Substitutions in a minibinder against a BLUF domain protein

The site considered here, on a BLUF domain-containing protein from a Gammaproteobacteria bacterium, mixes nonpolar side chains with charged and polar groups across helices and loops. The chemical problem is to displace water from such a surface without leaving polar groups buried and unpaired. Every structure and binding outcome below is a computational prediction, and none comes from an assay.

Target sequence: MFYMLYISSAAKPMNYDELTALLRQCRENNRQHDITGMLLYQHETFMQMLEGEKQAVLDLFDTIKNDSRHTGIHLVHSGDIDQRNFKDWSMGFFNMDRAGEFPEYKDFITENIALKSFREDSKKAYEFMTLFTMITPESFL

Starting minibinder, 68 residues: SKSSKRRFMEYIFNRAVKKIKKTKNPKQRKEQLKIFAKFFGDEDDDVDKVNTIDDLRKVFDKRMKKLQ

Modelled complex:
């Protein structure tokens, strides 16, 4: 099993409808290729983890690199894993700009977690994404 | 507030235990233990020595006393 963690910048601020359209497209492709993952969005920054068969994940990443909705794609971390972190998620999603609407995440997010800062610290980015997946309620998304 | 932080940390710990118990792979389970030990602990905690959920609880309990 292979995983890939990347960070990118939204080409422009994205509203609810635009994020929903992006998610629908991601979920459709991921179901077809047995890919699971989590997508985070904060202040025009995306951070996404993808899990699946190696060639399928690499092919999806090539598609993602050519998507005009974001730029500045930076591969943070990749490698082999024995078990999925996001087994039940064709694509989980969390808009961190809305963390104040979810009391259990408010203090976690507001303690100066910024996705942009993870571009320069791949170990912290991986650790944060792993931690975040373990604390996300299954019914949240 | 301090009571909100304590409640959040308890929530995180309970979910961490559930996730770790469901992880069958020993290498991945050890990695999870280390990640959570880093999250709950401080500079005085040796995360490489956290090998069980009981070890993680000791780190967590120490942290919760500091949040009083």
């Amino acid at each position: 099993m292979f995983y890939m963690l990347y960070i990118s910048s939204a080409a422009k601020p994205m509203n609810y409808d635009e994020l929903t359209a992006l998610l629908r497209q991601c979920r459709e492709n991921n179901r077809q290729h047995d890919i699971t993952g989590m997508l985070l969005y904060q202040h025009e920054t995306f951070m996404q983890m993808l899990e699946g068969e190696k060639q399928a994940v690499l092919d999806l990443f090539d598609t993602i690199k050519n998507d005009s909705r974001h730029t500045g794609i930076h591969l943070v971390h990749s490698g082999d894993i024995d078990q999925r972190n996001f087994k039940d998620w064709s694509m989980g999603f969390f808009n961190m700009d809305r963390a104040g609407e979810f009391p259990e995440y408010k203090d976690f997010i507001t303690e100066n977690i910024a996705l942009k800062s993870f571009r320069e610290d791949s170990k912290k980015a991986y650790e944060f994404m792993t931690l975040f997946t373990m604390i996300t309620p299954e019914s949240f998304l | 507030s301090k009571s909100s932080k304590r409640r959040f940390m308890e929530y995180i710990f309970n979910r961490a235990v559930k996730k770790i118990k469901k992880t069958k792979n020993p290498k991945q389970r050890k990695e999870q233990l280390k990640i959570f030990a880093k999250f709950f602990g401080d500079e005085d905690d040796d995360v490489d020595k956290v090998n069980t959920i009981d070890d993680l609880r000791k780190v967590f309990d120490k942290r919760m006393k500091k949040l009083q």

Each trial makes script-chosen substitutions in the running best, initially the starting design, and is judged against it. Substitutions are always in the binder, and any residue numbered above 68 belongs to the target.

1. With tryptophan in place of Tyr11 and leucine in place of Phe39, interaction with the target is predicted to be disfavoured. The first substitution enlarges an aromatic side chain in helix 1, and the second removes a ring from helix 2. Neither the starting design nor the variant can be placed reliably on the target, so contacts cannot explain the loss. Both substitutions are dropped.

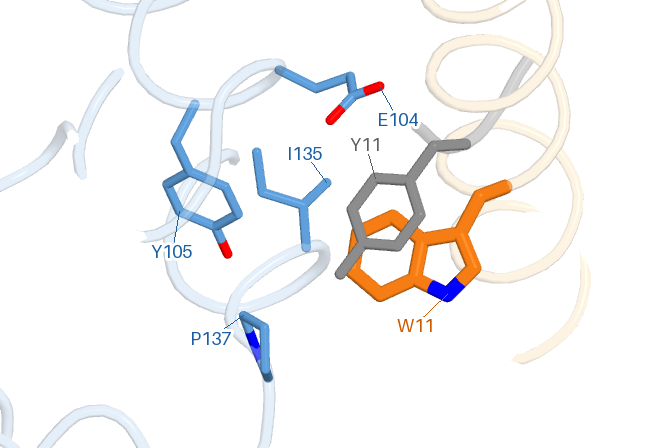
Tryptophan (orange) in place of Tyr11 (gray), with target residues Glu104, Tyr105, Ile135 and Pro137 in blue. Only one of the repeated predictions is pictured each time, with dashes for its possible hydrogen bonds; some don't hold up in repeat predictions, and the text doesn't count them.

2. Methionine in place of Arg15, together with tyrosine in place of Gln28, weakens predicted binding. Helix 1 loses a positive charge, and helix 2 trades an amide for a bulky ring. The binder becomes more hydrophobic, but its position on the target stays uncertain, and the starting design remains the running best.

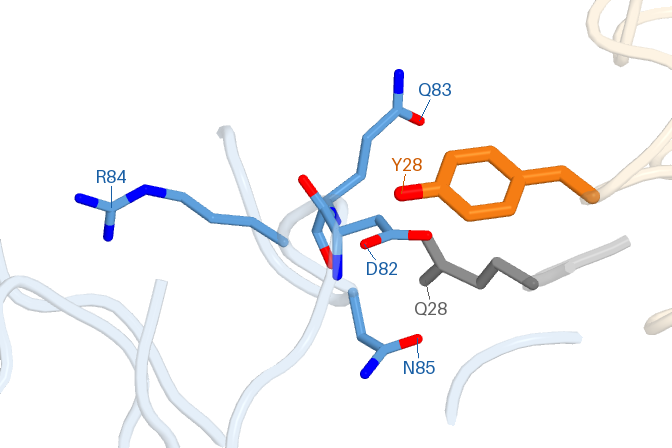
Tyrosine in place of Gln28, with target residues Asp82, Gln83, Arg84 and Asn85.

3. After methionine is put in place of Gln28 and phenylalanine in place of Lys38, the computed affinity for the target is lower. Both substitutions turn polar side chains of helix 2 into nonpolar ones that cannot donate hydrogen bonds. Without a dependable model of the complex, the cause of the loss is unknown. Neither is kept.

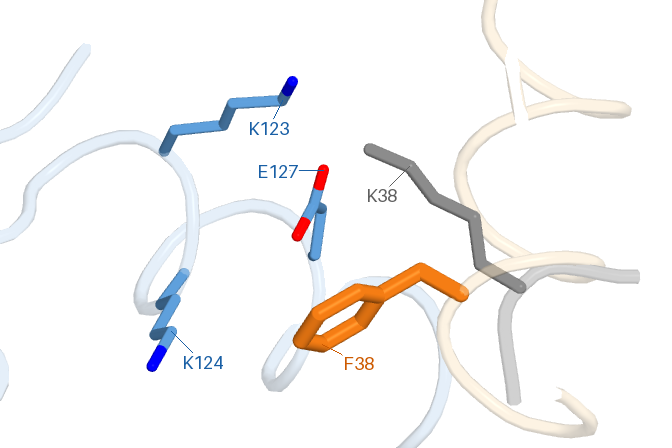
Phenylalanine in place of Lys38, with target residues Lys123, Lys124 and Glu127.

4. Binding to the target with methionine in place of Thr23 and phenylalanine in place of Lys38 is predicted to be impaired. Thr23 lies in the loop between helices 1 and 2. Phe38 has now lost alongside different partners, which casts suspicion on it, although there are no trustworthy contacts to support that inference. The starting design stands.

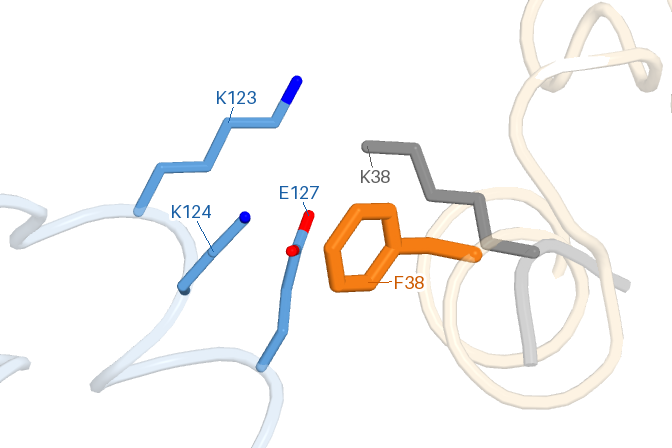
Target residues Lys123, Lys124 and Glu127, drawn with phenylalanine in place of the binder's Lys38.

5. With the running best as the baseline, tyrosine in place of Arg15 plus phenylalanine in place of Gln32 lowers modelled affinity for the target. Helices 1 and 2 each gain an aromatic ring. Rings can anchor an interface when they meet a complementary surface, but no well-defined binding mode emerges here, and the pair is discarded.

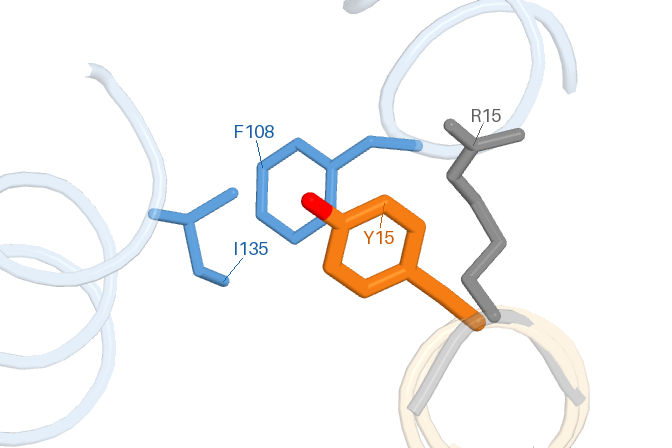
Tyrosine in place of Arg15, with the old binder laid onto the new pose and target residues Phe108 and Ile135 drawn.

6. With asparagine in place of Lys5 and isoleucine in place of Phe39, interaction with the target is expected to be disfavoured. Helix 1 loses a charge near its start, and helix 2 loses the same ring as in trial 1. This may mean that position 39 prefers an aromatic side chain, but the binder's placement is too uncertain to show why. Neither substitution goes forward.

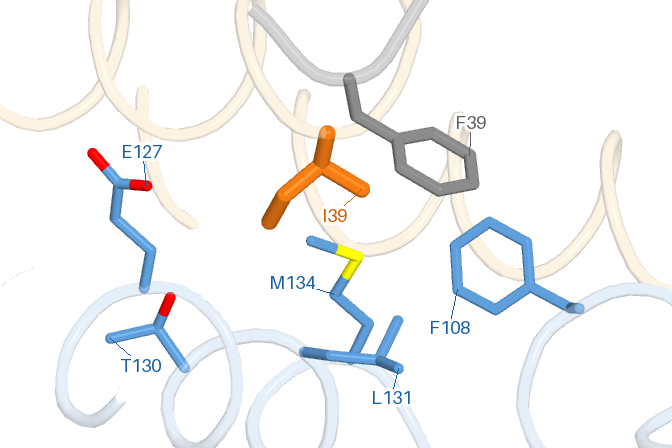
Isoleucine in place of Phe39, with target residues Phe108, Glu127, Thr130, Leu131 and Met134.

7. Leucine in place of Arg15, together with lysine in place of Asn25, weakens computed binding. In effect, a positive charge moves from helix 1 to the loop. Methionine, tyrosine and leucine at position 15 have now all appeared in losing pairs, so the arginine may be useful, though the complex is still too poorly defined to tell. The running best is unchanged.

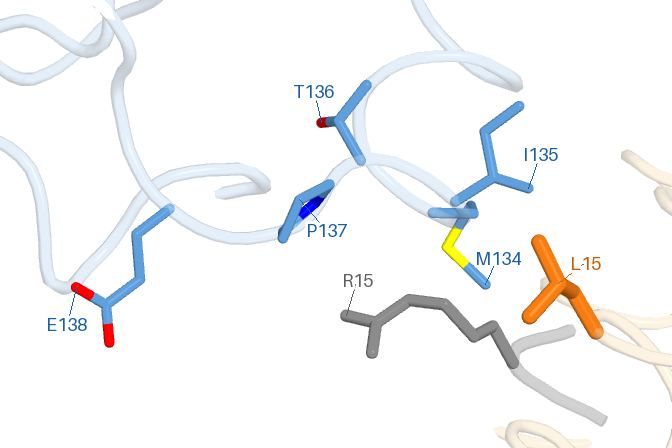
Leucine in place of Arg15, with the target stretch from Met134 to Glu138.

8. After phenylalanine is put in place of Ile12 and serine in place of Asn25, the predicted affinity for the target is far higher. The binder, which had no reliable placement before, now takes up a defined one. In helix 1, Phe12 lies against the target's Tyr105, Met134 and Ile135, while in the loop Ser25 rests on the target's Asp82 and hydrogen-bonds to it. Plausibly the broad ring covers the nonpolar patch better than isoleucine can, while the short hydroxyl side chain lets the loop approach closely. The credit cannot be divided, and both substitutions enter the running best.

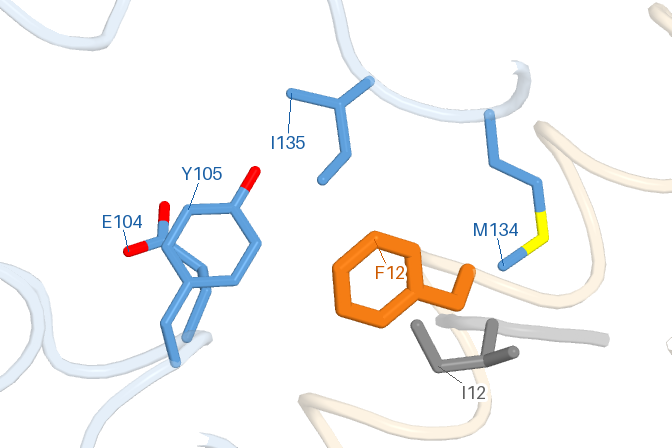
Phenylalanine in place of Ile12, with target residues Glu104, Tyr105, Met134 and Ile135.

9. Binding to the target with tyrosine in place of Ala16 and leucine in place of Lys24 is predicted to be roughly preserved. Ala16 in helix 1 touches the target's Met134, and the tyrosine reaches Ile135 as well. In the loop, position 24 gives up a backbone hydrogen bond to the target's Gln83 and meets Met134 instead. The binder shifts: Lys19 and Ile20 take over contact with Met134 from Phe12 and Arg15, and Lys19 exchanges its hydrogen bond to the backbone of the target's Asn85 for a salt bridge with Glu138. Gains and losses appear to cancel, and the variant is not adopted.

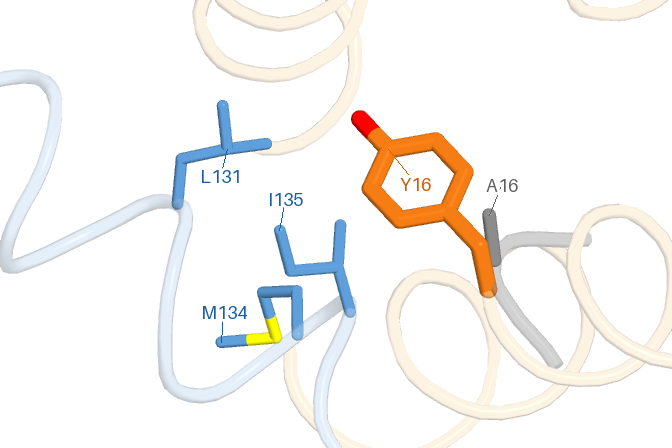
Tyrosine in place of Ala16, with the old binder laid onto the new pose and target residues Leu131, Met134 and Ile135 drawn.

10. Relative to the running best, arginine in place of Lys24 plus isoleucine in place of Glu31 lowers predicted affinity for the target. Arg24 keeps the loop's backbone hydrogen bond to the target's Gln83. In helix 2, Glu31 leans on the target's Tyr126 and hydrogen-bonds to it, whereas isoleucine has no polar group and only grazes that residue. This lost contact is the likelier cause, although the trial does not isolate it. Both substitutions are dropped.

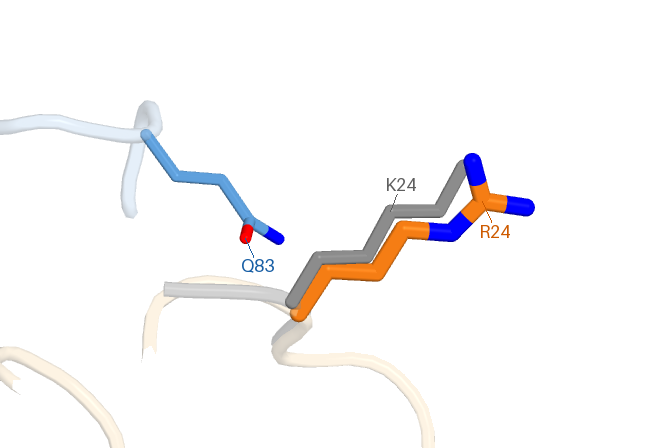
Arginine in place of Lys24, with target residue Gln83.

11. With arginine in place of Ser4 and tyrosine in place of Phe39, interaction with the target is predicted to be favoured. Phe39 sits against the target's Phe108, Leu131 and Met134. Tyrosine stays against the latter two and adds a hydrogen bond to the backbone of Phe108, suggesting that a ring with a polar tip suits this spot. Position 4 in helix 1 remains marginal, brushing the target's Asp107 as serine and Pro103 as arginine. Elsewhere, Lys5, Phe8 and Lys19 gain contact with the target's Asp107, Pro103 and Asn85 respectively, while Phe8 leaves Phe108, Phe12 leaves Tyr105 and Ile35 leaves Leu131. The gain belongs to the pair, and both substitutions are carried forward.

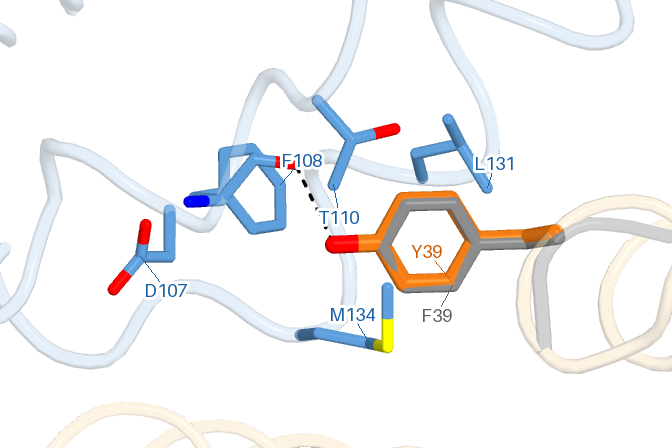
Tyrosine in place of Phe39, with target residues Asp107, Phe108, Thr110, Leu131 and Met134.

12. Isoleucine in place of Ala16, together with methionine in place of Lys24, greatly weakens modelled binding. Position 16 still touches the target's Met134, but the backbone hydrogen bond of position 24 moves from the target's Gln83 to Asp82. Lys5 loses the target's Asp107, Phe8 slides from Pro103 to Asp107 and Phe108, and Lys19 bonds to the side chain of Asn85 instead of its backbone. These rearrangements do not clearly explain so large a loss. Bulk alone is an unlikely cause, since tyrosine at 16 is tolerated with a shift in trial 9, though isoleucine's branching next to the helix backbone might be harder to accommodate. The pair is rejected.

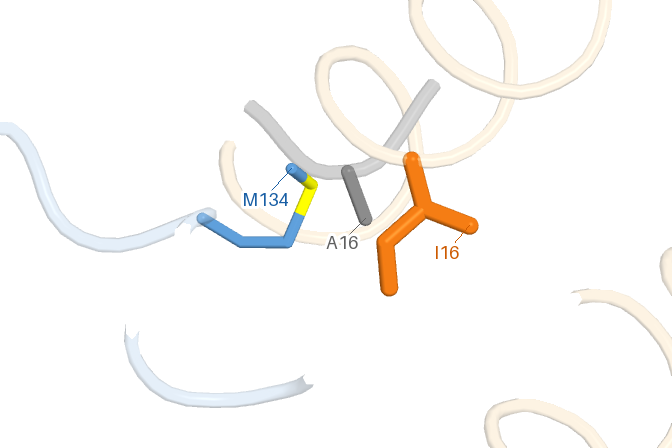
Isoleucine in place of Ala16, with target residue Met134.

13. After threonine is put in place of Phe8 and glutamate in place of Lys22, the computed affinity for the target is higher. Both positions are in helix 1. Phe8 rests on the target's Pro103 and Glu104, whereas Thr8 meets Glu104 and Asp107, an acidic surface that may suit a small polar side chain better. Arg4 now settles against the target's Pro103, and Phe12 against Ile135. Position 22 hydrogen-bonds to the target's Gln83 through its backbone both before and after, so the contacts show no effect of the charge reversal, though it may still contribute. Both substitutions join the running best.

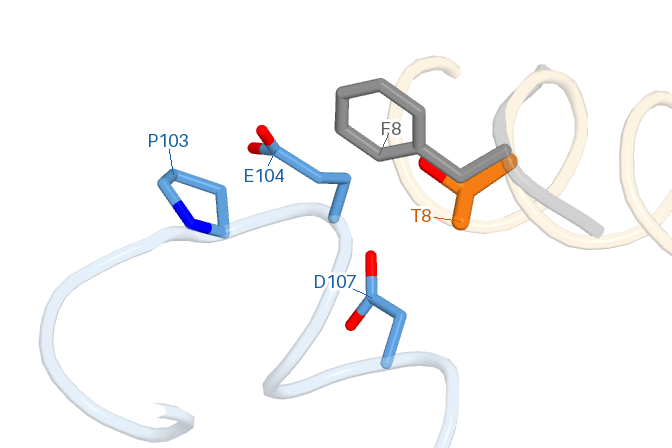
Threonine in place of Phe8, with target residues Pro103, Glu104 and Asp107.

14. Binding to the target with glutamine in place of Phe12 and alanine in place of Lys38 is predicted to be severely impaired. Phe12 nestles against the target's Phe108, Met134 and Ile135, while the polar glutamine only skims Glu104 and Met134. Lys38 forms a salt bridge with the target's Glu127, close to the like-charged Lys123, and alanine makes no lasting contact. The salt bridge from Arg4 to the target's Asp107, the contact of Thr8 with Asp107 and the Tyr39 hydrogen bond also disappear, although Ile35 regains Leu131. Removing a nonpolar anchor and a charge pair together seems to loosen the wider interface. Neither substitution is kept.

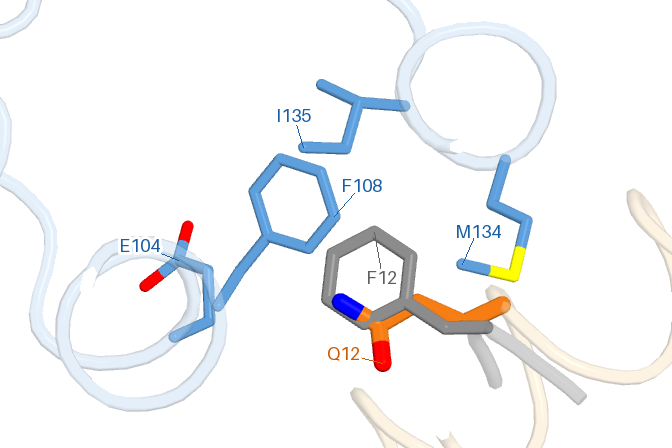
Glutamine in place of Phe12, with target residues Glu104, Phe108, Met134 and Ile135.

15. With the running best as the baseline, glutamine in place of Lys24 plus arginine in place of Ser25 lowers expected affinity for the target. Gln24 retains the backbone hydrogen bond to the target's Gln83. Arg25 still touches the target's Asp82 but loses serine's hydrogen bond, and no salt bridge replaces it despite the opposite charges. Gln28 also loses its hold on Asp82, while Arg15 gains a hydrogen bond to the backbone of the target's Ile135. A long side chain may fit poorly at 25, which would agree with the lysine of trial 7. The running best stays as it is.

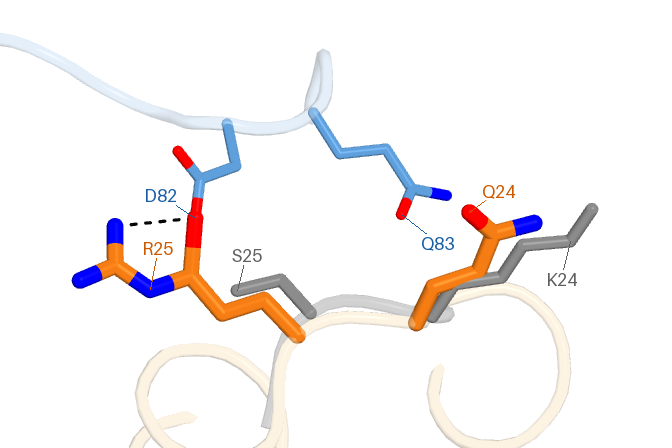
Arginine in place of Ser25 and glutamine in place of Lys24, with target residues Asp82 and Gln83.

16. With glutamate in place of Lys19 and asparagine in place of Lys38, interaction with the target is predicted to be disfavoured. Lys19 in helix 1 lies along the target's Asn85 and Thr133 and donates a hydrogen bond to the Asn85 backbone. Glutamate cannot act as that donor and keeps only the Thr133 contact. Asn38 makes no steady contact, so the salt bridge to the target's Glu127 is lost again. A new bridge from Glu22 to the target's Lys87 apparently does not compensate, and both substitutions are dropped.

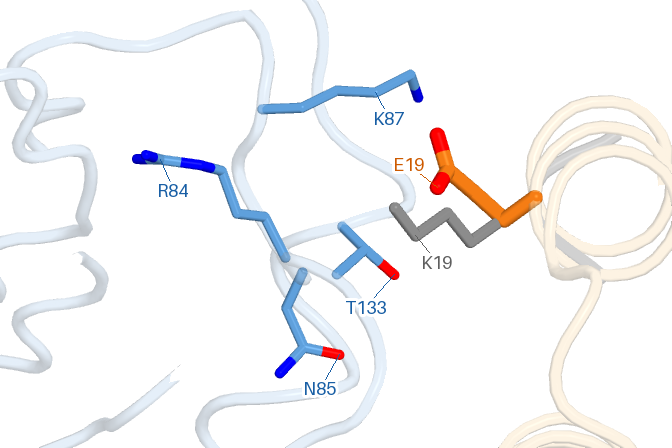
Glutamate in place of Lys19, with target residues Arg84, Asn85, Lys87 and Thr133.

17. Threonine in place of Lys24, together with threonine in place of Asp45, has essentially no effect on predicted binding. Thr24 keeps the backbone hydrogen bond to the target's Gln83 and adds one from its side chain, which may gain little if it merely replaces a bond to water. Position 45, in a later loop, has no stable contact with the target before or after. The variant is not adopted.

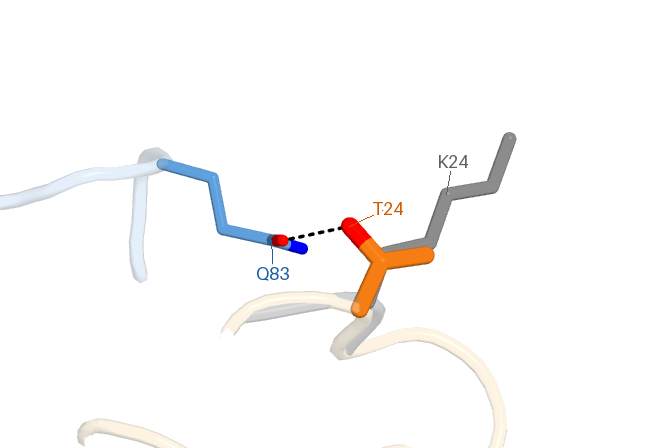
Threonine in place of Lys24, with target residue Gln83.

The best design overall is that of trial 13, which carries Arg4, Thr8, Phe12, Glu22, Ser25 and Tyr39. It is predicted to bind far better than the starting design, and its interface is modelled with confidence.

Final sequence: SKSRKRRTMEYFFNRAVKKIKETKSPKQRKEQLKIFAKYFGDEDDDVDKVNTIDDLRKVFDKRMKKLQ

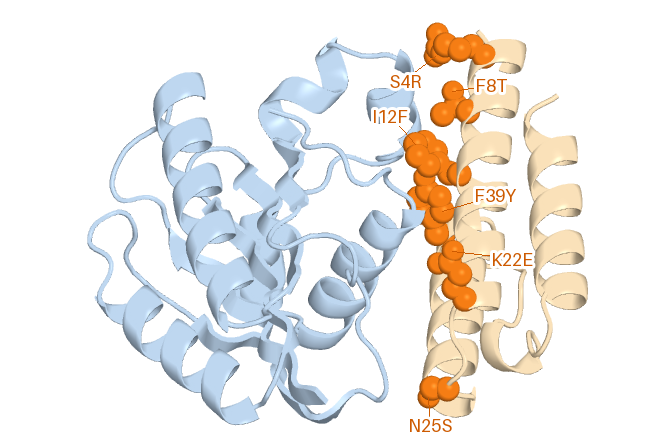
The whole final complex, with the target in pale blue, the binder in pale orange and the side chains that differ from the start as orange spheres.

The predictions favour a binder that covers the target's nonpolar patch of Phe108, Leu131, Met134 and Ile135 with aromatic rings. The preferred residues are phenylalanine at 12 and tyrosine at 39, whose hydroxyl reaches the target backbone, supported by Ala16, Phe36 and Phe40. Around this core they favour polar side chains matched to their target partners: a small hydroxyl at 25 and glutamine at 28 for Asp82, threonine at 8 for Glu104 and Asp107, and basic residues at 4 and 38 for Asp107 and Glu127. Arg15 and Lys19 supply long hydrogen-bond donors to the target backbone. Positions 22 and 24 meet the target's Gln83 through their own backbone and seem less demanding about side chains.

The predictions argue against a polar residue at 12, an aliphatic one at 39, isoleucine at 16 or 31, long basic side chains at 25, and removing the positive charge at 15, 19 or 38. Because every substitution comes paired with another, each of these preferences is an inference.